# Substitutions in a nanobody designed against the hemolysin 4 lectin domain

The starting design was a 116-residue nanobody seated against strands and loops of the ricin B-type lectin domain of *Aeromonas salmonicida* hemolysin 4. Every structure and binding effect described here was computed, not measured.

Target: RPVNLQLGGFDNRCLSAGAEHGLSAVTCDETSAAQSFIYDQYGRYVSALDTRRCLDGNNLGQLQSCRLSLGQRWEWKADSDALSNLSAHQLL

Starting nanobody: EVQLVESGGGLVQPGRSLTLSCAASGFTVSDYGMGWYRQAPGKQRELVAAIYGSSPIYADSVKGRFTISRDNAKNSIYLQMNSLRPEDTALYYCAAYDYDTKKKYWGQGTQVTVSS

This is the structural model for those sequences.
Amino acid sequence: RPVNLQLGGFDNRCLSAGAEHGLSAVTCDETSAAQSFIYDQYGRYVSALDTRRCLDGNNLGQLQSCRLSLGQRWEWKADSDALSNLSAHQLL
Amino acid sequence: EVQLVESGGGLVQPGRSLTLSCAASGFTVSDYGMGWYRQAPGKQRELVAAIYGSSPIYADSVKGRFTISRDNAKNSIYLQMNSLRPEDTALYYCAAYDYDTKKKYWGQGTQVTVSS
């Protein structure tokens, strides 16, 4: 079940994949595959455009090759209504 | 009391550079989601750049030209704007998002005008 990843605190702005797996903030569009991510069994957000690429909390500017690292593991933090990266200890 | 004070706006020629500053008080910038928005006449306010931890995210229209940064010692964020174009003309706002209370805070804005 793909989801969009909305930027915390910035209304109607979502992460979108572009050229060379670069990420930018764009107006949210539920129909855009570039803005669609799948949360996998390892806690990673995998790009629906290229399932070999994952969101990495140590570099939000570009999708990285999927690997089993804390930098690509995310947990929902209900108190903050936000995603928390297990390596960077940053909220999104 | 949370306050955000922008500075550094002005009139510049196309192709030149300008640095905006946002000094925060009443909270620690590293604890909040921080960013810059802008609003041009007749247009909706749009996100320019946000910074989460040490990782910036940019709107497509400014990626490669603008750089957001944070200085925790000065409790401030900055927007370095290079290769300015007339379409970058806007009122620029600093914004902060408190994840715990889910409140957003806005500065008063600083005007940037890019014109011959």

With each chain numbered sequentially, binder Tyr37, Leu47, Ala50 and Tyr52 surrounded target Phe10. The binder's CDR2 loop also paired backbone to backbone with target Ala25, while CDR3 reached target Gly8, Ala82 and Leu91. Each round altered the best design so far, the template, and was compared with it.

## Round 1: Tyr52Trp, Gly53His and Tyr97His

Binder Tyr52 lay against target Leu7, Phe10, Leu60 and Leu92 and hydrogen-bonded to the Gly8 backbone. Gly53 grazed target Gln90, and Tyr97 covered target Gly8 and Gly9. Replacing all three put the variant far behind in the prediction. No reliable pose emerged, so the cause remained unresolved.

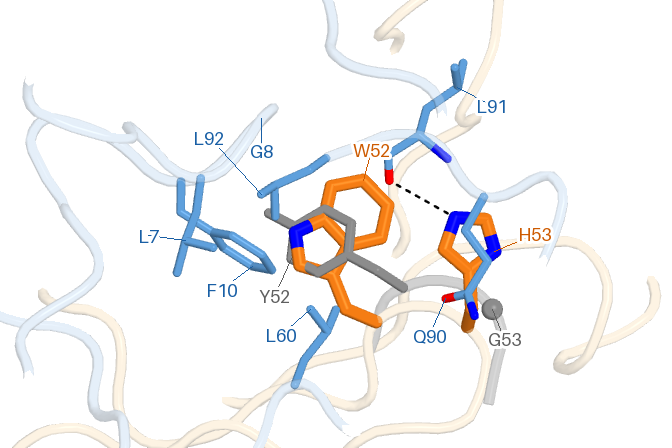
Tyr52Trp and Gly53His (old side chains gray, new orange) near target Phe10, Leu60 and Gln90 (blue). The close-ups each come from a single predicted structure, whose polar contacts are dashed; the discussion ignores those that don't recur across predictions.

## Round 2: Ile57Val and Tyr99Phe

Binder Ile57 touched target Leu7, Leu15 and Leu23 through Ala25, while Tyr99 met target Ala82 and bonded to the Leu91 backbone. The pair came out ahead in the prediction and entered the template. Val57 contacted target Leu15, Ala25 and Leu60. Phe99 lost the hydrogen bond but added target Gly8 and Leu92. Better nonpolar packing may have helped, though neither substitution was isolated.

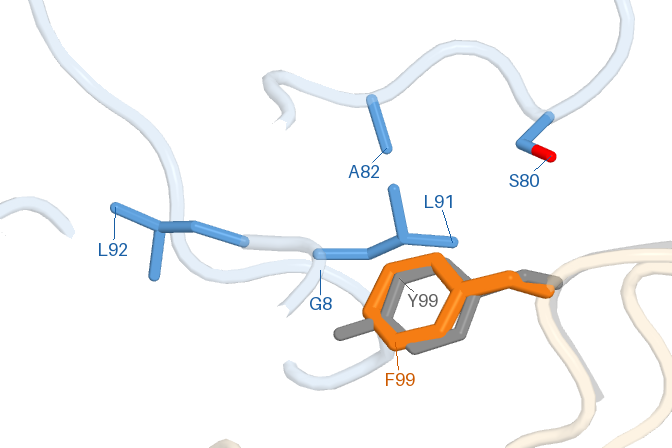
Tyr99Phe beside target Gly8, Ala82, Leu91 and Leu92.

## Round 3: Tyr52Arg

Arginine replaced the binder ring lying among target Leu7, Gly8, Phe10, Leu60 and Leu92. The prediction was about level, and the template stayed. Arg52 retained target Phe10 and the Gly8 backbone bond. New hydrogen bonds from binder Tyr37 and Ser55 to the target backbone perhaps offset the lost packing.

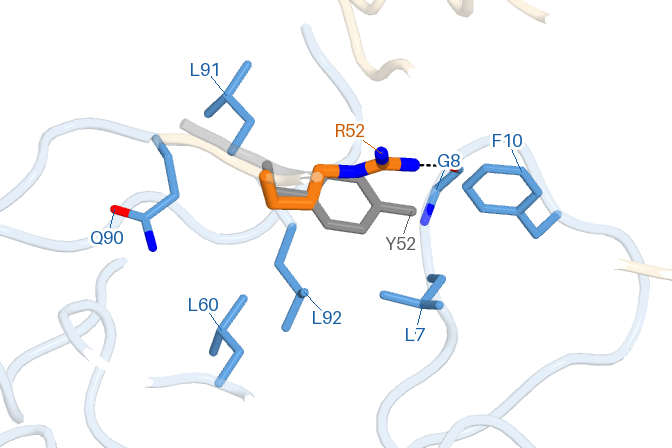
Tyr52Arg with target Leu7, Gly8, Phe10 and Leu92.

## Round 4: Gly53Phe

Binder Gly53, which only brushed target Gln90, received an aromatic ring. This variant came out behind and was set aside. Phe53 reached target His89, Gln90 and Leu91, but binder Tyr52 lost target Leu60, and Ser55 its bond to target Gly57. Although new hydrogen bonds formed nearby, this version of CDR2 may have accommodated the ring poorly.

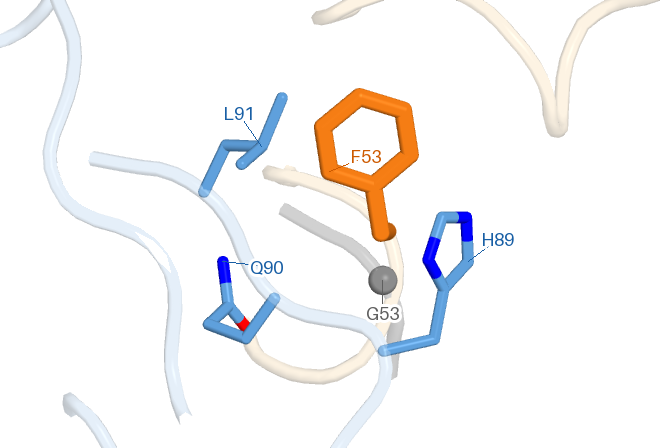
Gly53Phe near target His89, Gln90 and Leu91.

## Round 5: Gly35Leu and Tyr58Leu

Gly35 in CDR1 lay at the edge of target Phe10, and binder Tyr58 made the backbone pairing with target Ala25. With leucine at both, the design fell far behind and had no dependable pose. Crowding near target Phe10 was one possible cause.

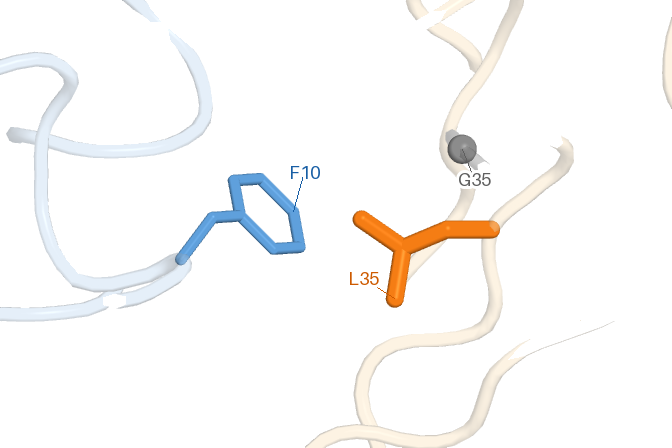
Gly35Leu next to target Phe10.

## Round 6: Ser55Thr

Binder Ser55 touched target Leu60 and bonded to the backbone of target Gly57. Threonine finished roughly even with the template and was not kept. It contacted target Asn59 and Leu60 and bonded to the Leu60 backbone, apparently exchanging one hydrogen bond for an equivalent.

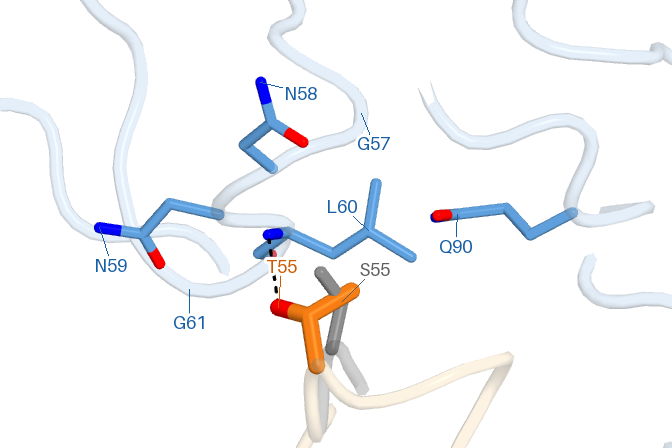
Ser55Thr beside target Gly57, Asn59 and Leu60.

## Round 7: Ser55Gln

The same serine, beside target Gly57 and Leu60, became glutamine. The prediction placed this variant ahead, making it the template. Gln55 lay along target Asn58, Asn59 and Leu60, bonding to the backbones of Asn58 and Leu60. Its longer reach and its amide, both donor and acceptor, probably suited this loop.

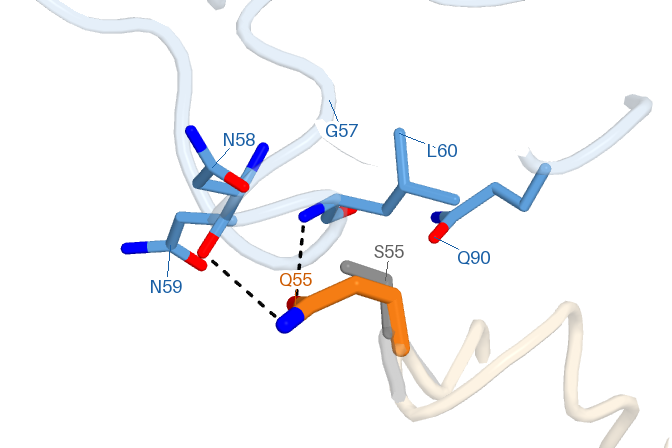
Ser55Gln alongside target Asn58, Asn59 and Leu60.

## Round 8: Tyr52Arg, Pro56Gly and Lys104Leu

Binder Tyr52 contacted target Leu7, Gly8, Phe10 and Leu92, and Pro56 skimmed target Leu60 and Gly61. Lys104 in CDR3 touched target Gly9 and formed a salt bridge with Asp11. Together the substitutions came out ahead and were carried forward.

Arg52 bonded to the backbones of target Gly8 and Leu92, Gly56 stayed peripheral, and Leu104 traded the salt bridge for contact with target Phe10. Since arginine alone had been neutral, the gain plausibly involved the leucine's packing or a more flexible CDR2.

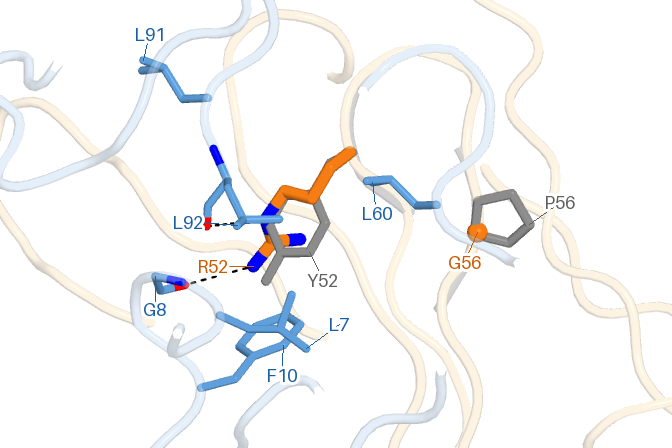
Tyr52Arg and Pro56Gly with target Gly8, Phe10, Leu60 and Leu92.

## Round 9: Phe99Tyr

A hydroxyl was restored to binder Phe99, which rested on target Ser80, Ala82, Leu91 and Leu92. The prediction hardly moved, so phenylalanine remained. Tyr99 kept those contacts and bonded to the backbones of target Leu91 and Leu92, perhaps just repaying the cost of removing the hydroxyl from water.

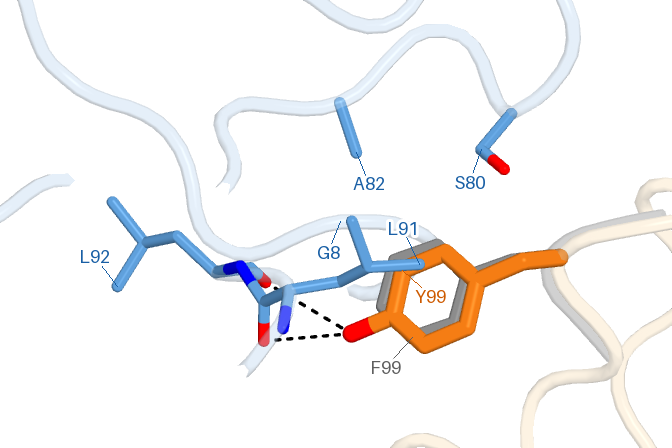
Phe99Tyr near target Ser80, Ala82, Leu91 and Leu92.

## Round 10: Met34Lys, Arg52His and Gln55Leu

Met34 in CDR1 scarcely reached target Phe10. Binder Arg52 bonded to target Gly8 and Leu92, and Gln55 to target Asn58 and Leu60. The triple variant trailed far behind, without a trustworthy pose. Lost hydrogen bonds, or a charge at the normally buried position 34, could have been responsible.

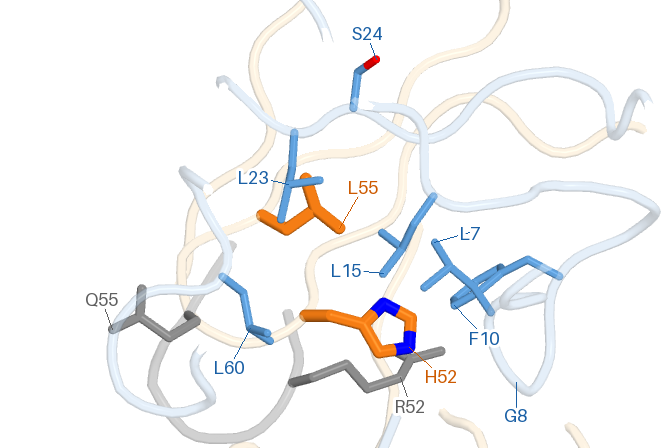
Arg52His and Gln55Leu with target Gly8, Phe10 and Leu60.

## Round 11: Phe99Leu

Leucine replaced the CDR3 ring spanning target Ser80, Ala82, Leu91 and Leu92. It came out far behind in the prediction. Leu99 touched only target Leu91, and binder Lys102 shifted its hydrogen bond from target Asp79 to Ser80. This patch seemed to need the breadth of an aromatic ring as well as hydrophobicity.

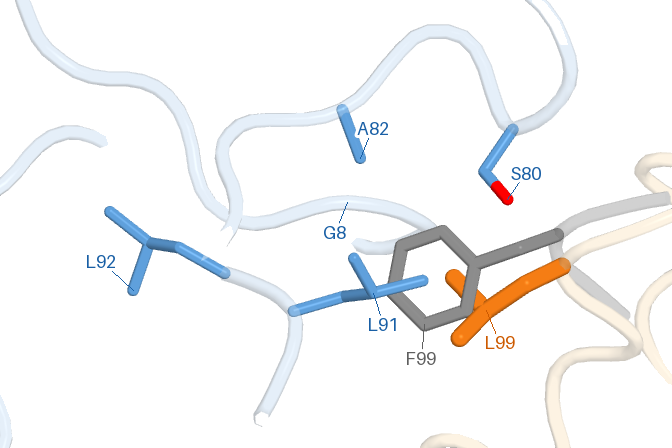
Phe99Leu beside target Ser80, Ala82, Leu91 and Leu92.

## Round 12: Arg52Val

Binder Arg52, which bridged the target Gly8 and Leu92 backbones and touched Phe10, became valine. The prediction left this design far behind. Val52 contacted target Leu60 and Leu92 but made neither bond. Tyrosine and arginine had both reached Gly8, suggesting that the position needed a long hydrogen-bond donor.

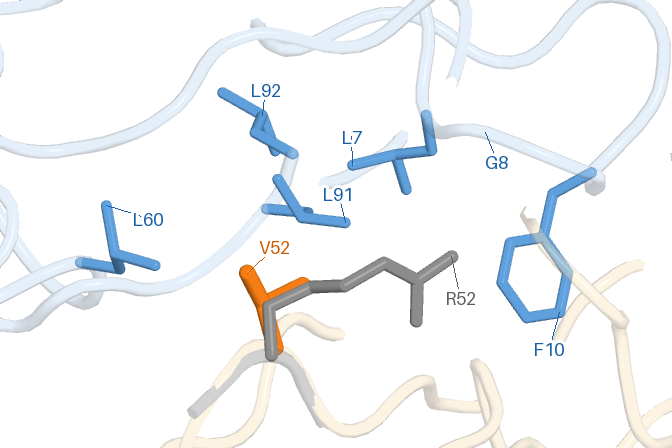
Arg52Val among target Gly8, Phe10, Leu60 and Leu92.

## Round 13: Gly53Phe, Ser54Gly and Val57Ile

In CDR2, Gly53 grazed target Gln90, Ser54 had no consistent partner, and Val57 met target Leu15, Ser24, Ala25 and Leu60. The combination came out ahead and became the template.

Phe53 settled among target Gly57, Leu60, Trp74, Asn85, Ala88, Gln90, Leu91 and Leu92. Gly54 still had no partner, and Ile57 kept valine's contacts. Given the setback in round 4, the glycines now at binder positions 54 and 56 may have let the ring enter this largely hydrophobic pocket, although other neighbours had also changed.

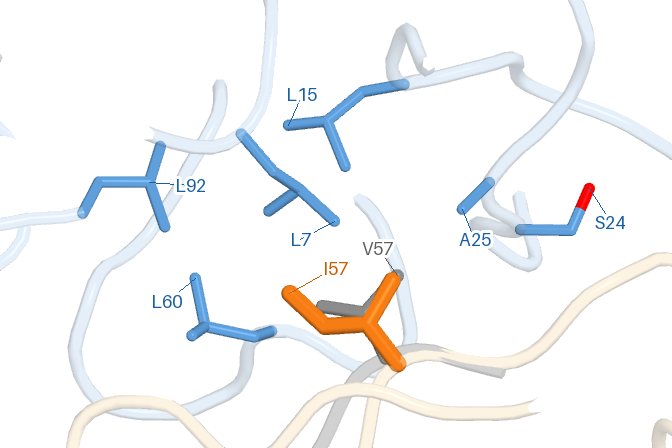
Val57Ile with target Leu15, Ser24, Ala25 and Leu60.

## Round 14: Gly35Leu and Gln55Ser

Binder Gly35 bordered target Phe10, while Gln55 touched target Asn59 and bonded to the Gly57 and Leu60 backbones. Changing both sent the design far behind, with no reliable pose. Earlier templates had tolerated Ser55, whereas both Leu35 variants fared badly, which cast suspicion on the leucine without isolating it.

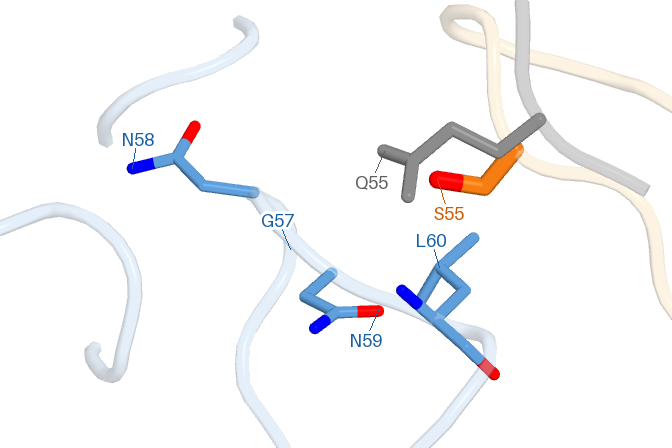
Gln55Ser, overlaid on the earlier design's pose, near target Gly57 through Leu60.

## Round 15: Arg52Tyr, Phe53Gly and Phe99Tyr

Three binder residues reverted: Arg52, bonded to target Gly8 and Leu92; Phe53, in the target Trp74 pocket; and Phe99, on target Gly8, Ala82, Leu91 and Leu92. The result was far behind in the prediction. Tyr52 kept the Gly8 bond but lost the other, Gly53 merely brushed target Gln90, and Tyr99 held only Ala82 and Leu91. Emptying the pocket was probably a major cost.

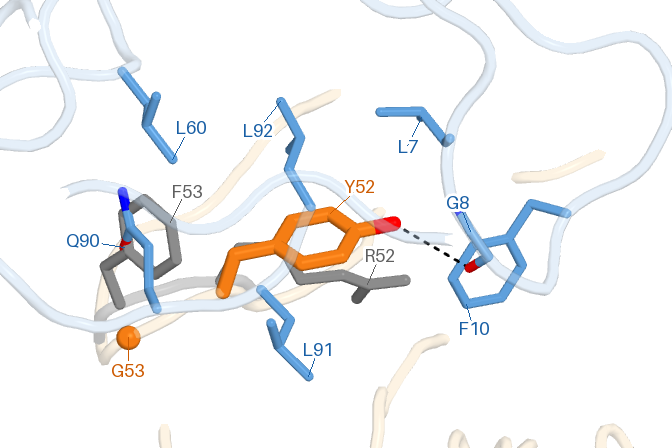
Arg52Tyr and Phe53Gly near target Gly8, Leu60, Gln90 and Leu92.

## Round 16: Gly33Pro, Ile57Thr and Phe99Tyr

Gly33 in CDR1 lightly touched target Phe10. Binder Ile57 covered target Leu15, Ser24, Ala25 and Leu60, and Phe99 the patch around target Leu91. This variant came out far behind and could not be placed reliably. Because Phe99Tyr alone had been neutral, proline's rigidity or threonine's polarity seemed the likelier cause.

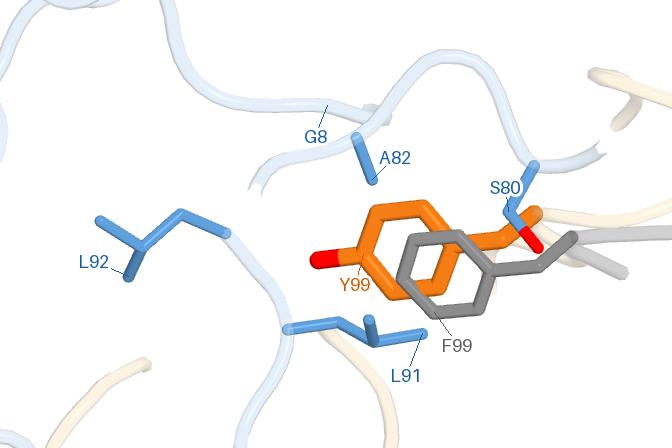
Phe99Tyr with target Gly8, Ala82, Leu91 and Leu92.

## The resulting design

The round 13 template was the overall best, far ahead of the start and with a confidently predicted interface. It carried Tyr52Arg, Gly53Phe, Ser54Gly, Ser55Gln, Pro56Gly, Tyr99Phe and Lys104Leu, with Ile57 restored.

Final nanobody: EVQLVESGGGLVQPGRSLTLSCAASGFTVSDYGMGWYRQAPGKQRELVAAIRFGQGIYADSVKGRFTISRDNAKNSIYLQMNSLRPEDTALYYCAAYDFDTKKLYWGQGTQVTVSS

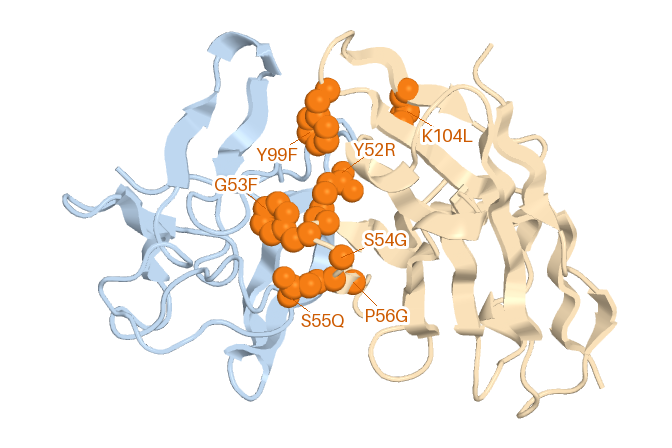
The final complex, with the target pale blue, the binder pale orange and side chains differing from the start as orange spheres.

The predictions favored a binder that combined nonpolar packing with hydrogen bonds to the target backbone. Long polar side chains supplied those bonds: Arg52 to target Gly8 and Leu92, and Gln55 to the loop around target Leu60. Packing came from an aromatic ring at binder position 99, valine or isoleucine at 57, and Tyr37, Leu47, Ala50 and Leu104 around target Phe10. Phe53 filled the target Trp74 pocket, but was favored only within the remodelled, glycine-rich CDR2. The predictions argued against smaller aliphatic residues at binder positions 52 and 99 and, less certainly, against bulk at 35, proline at 33, charge at 34 and polarity at 57.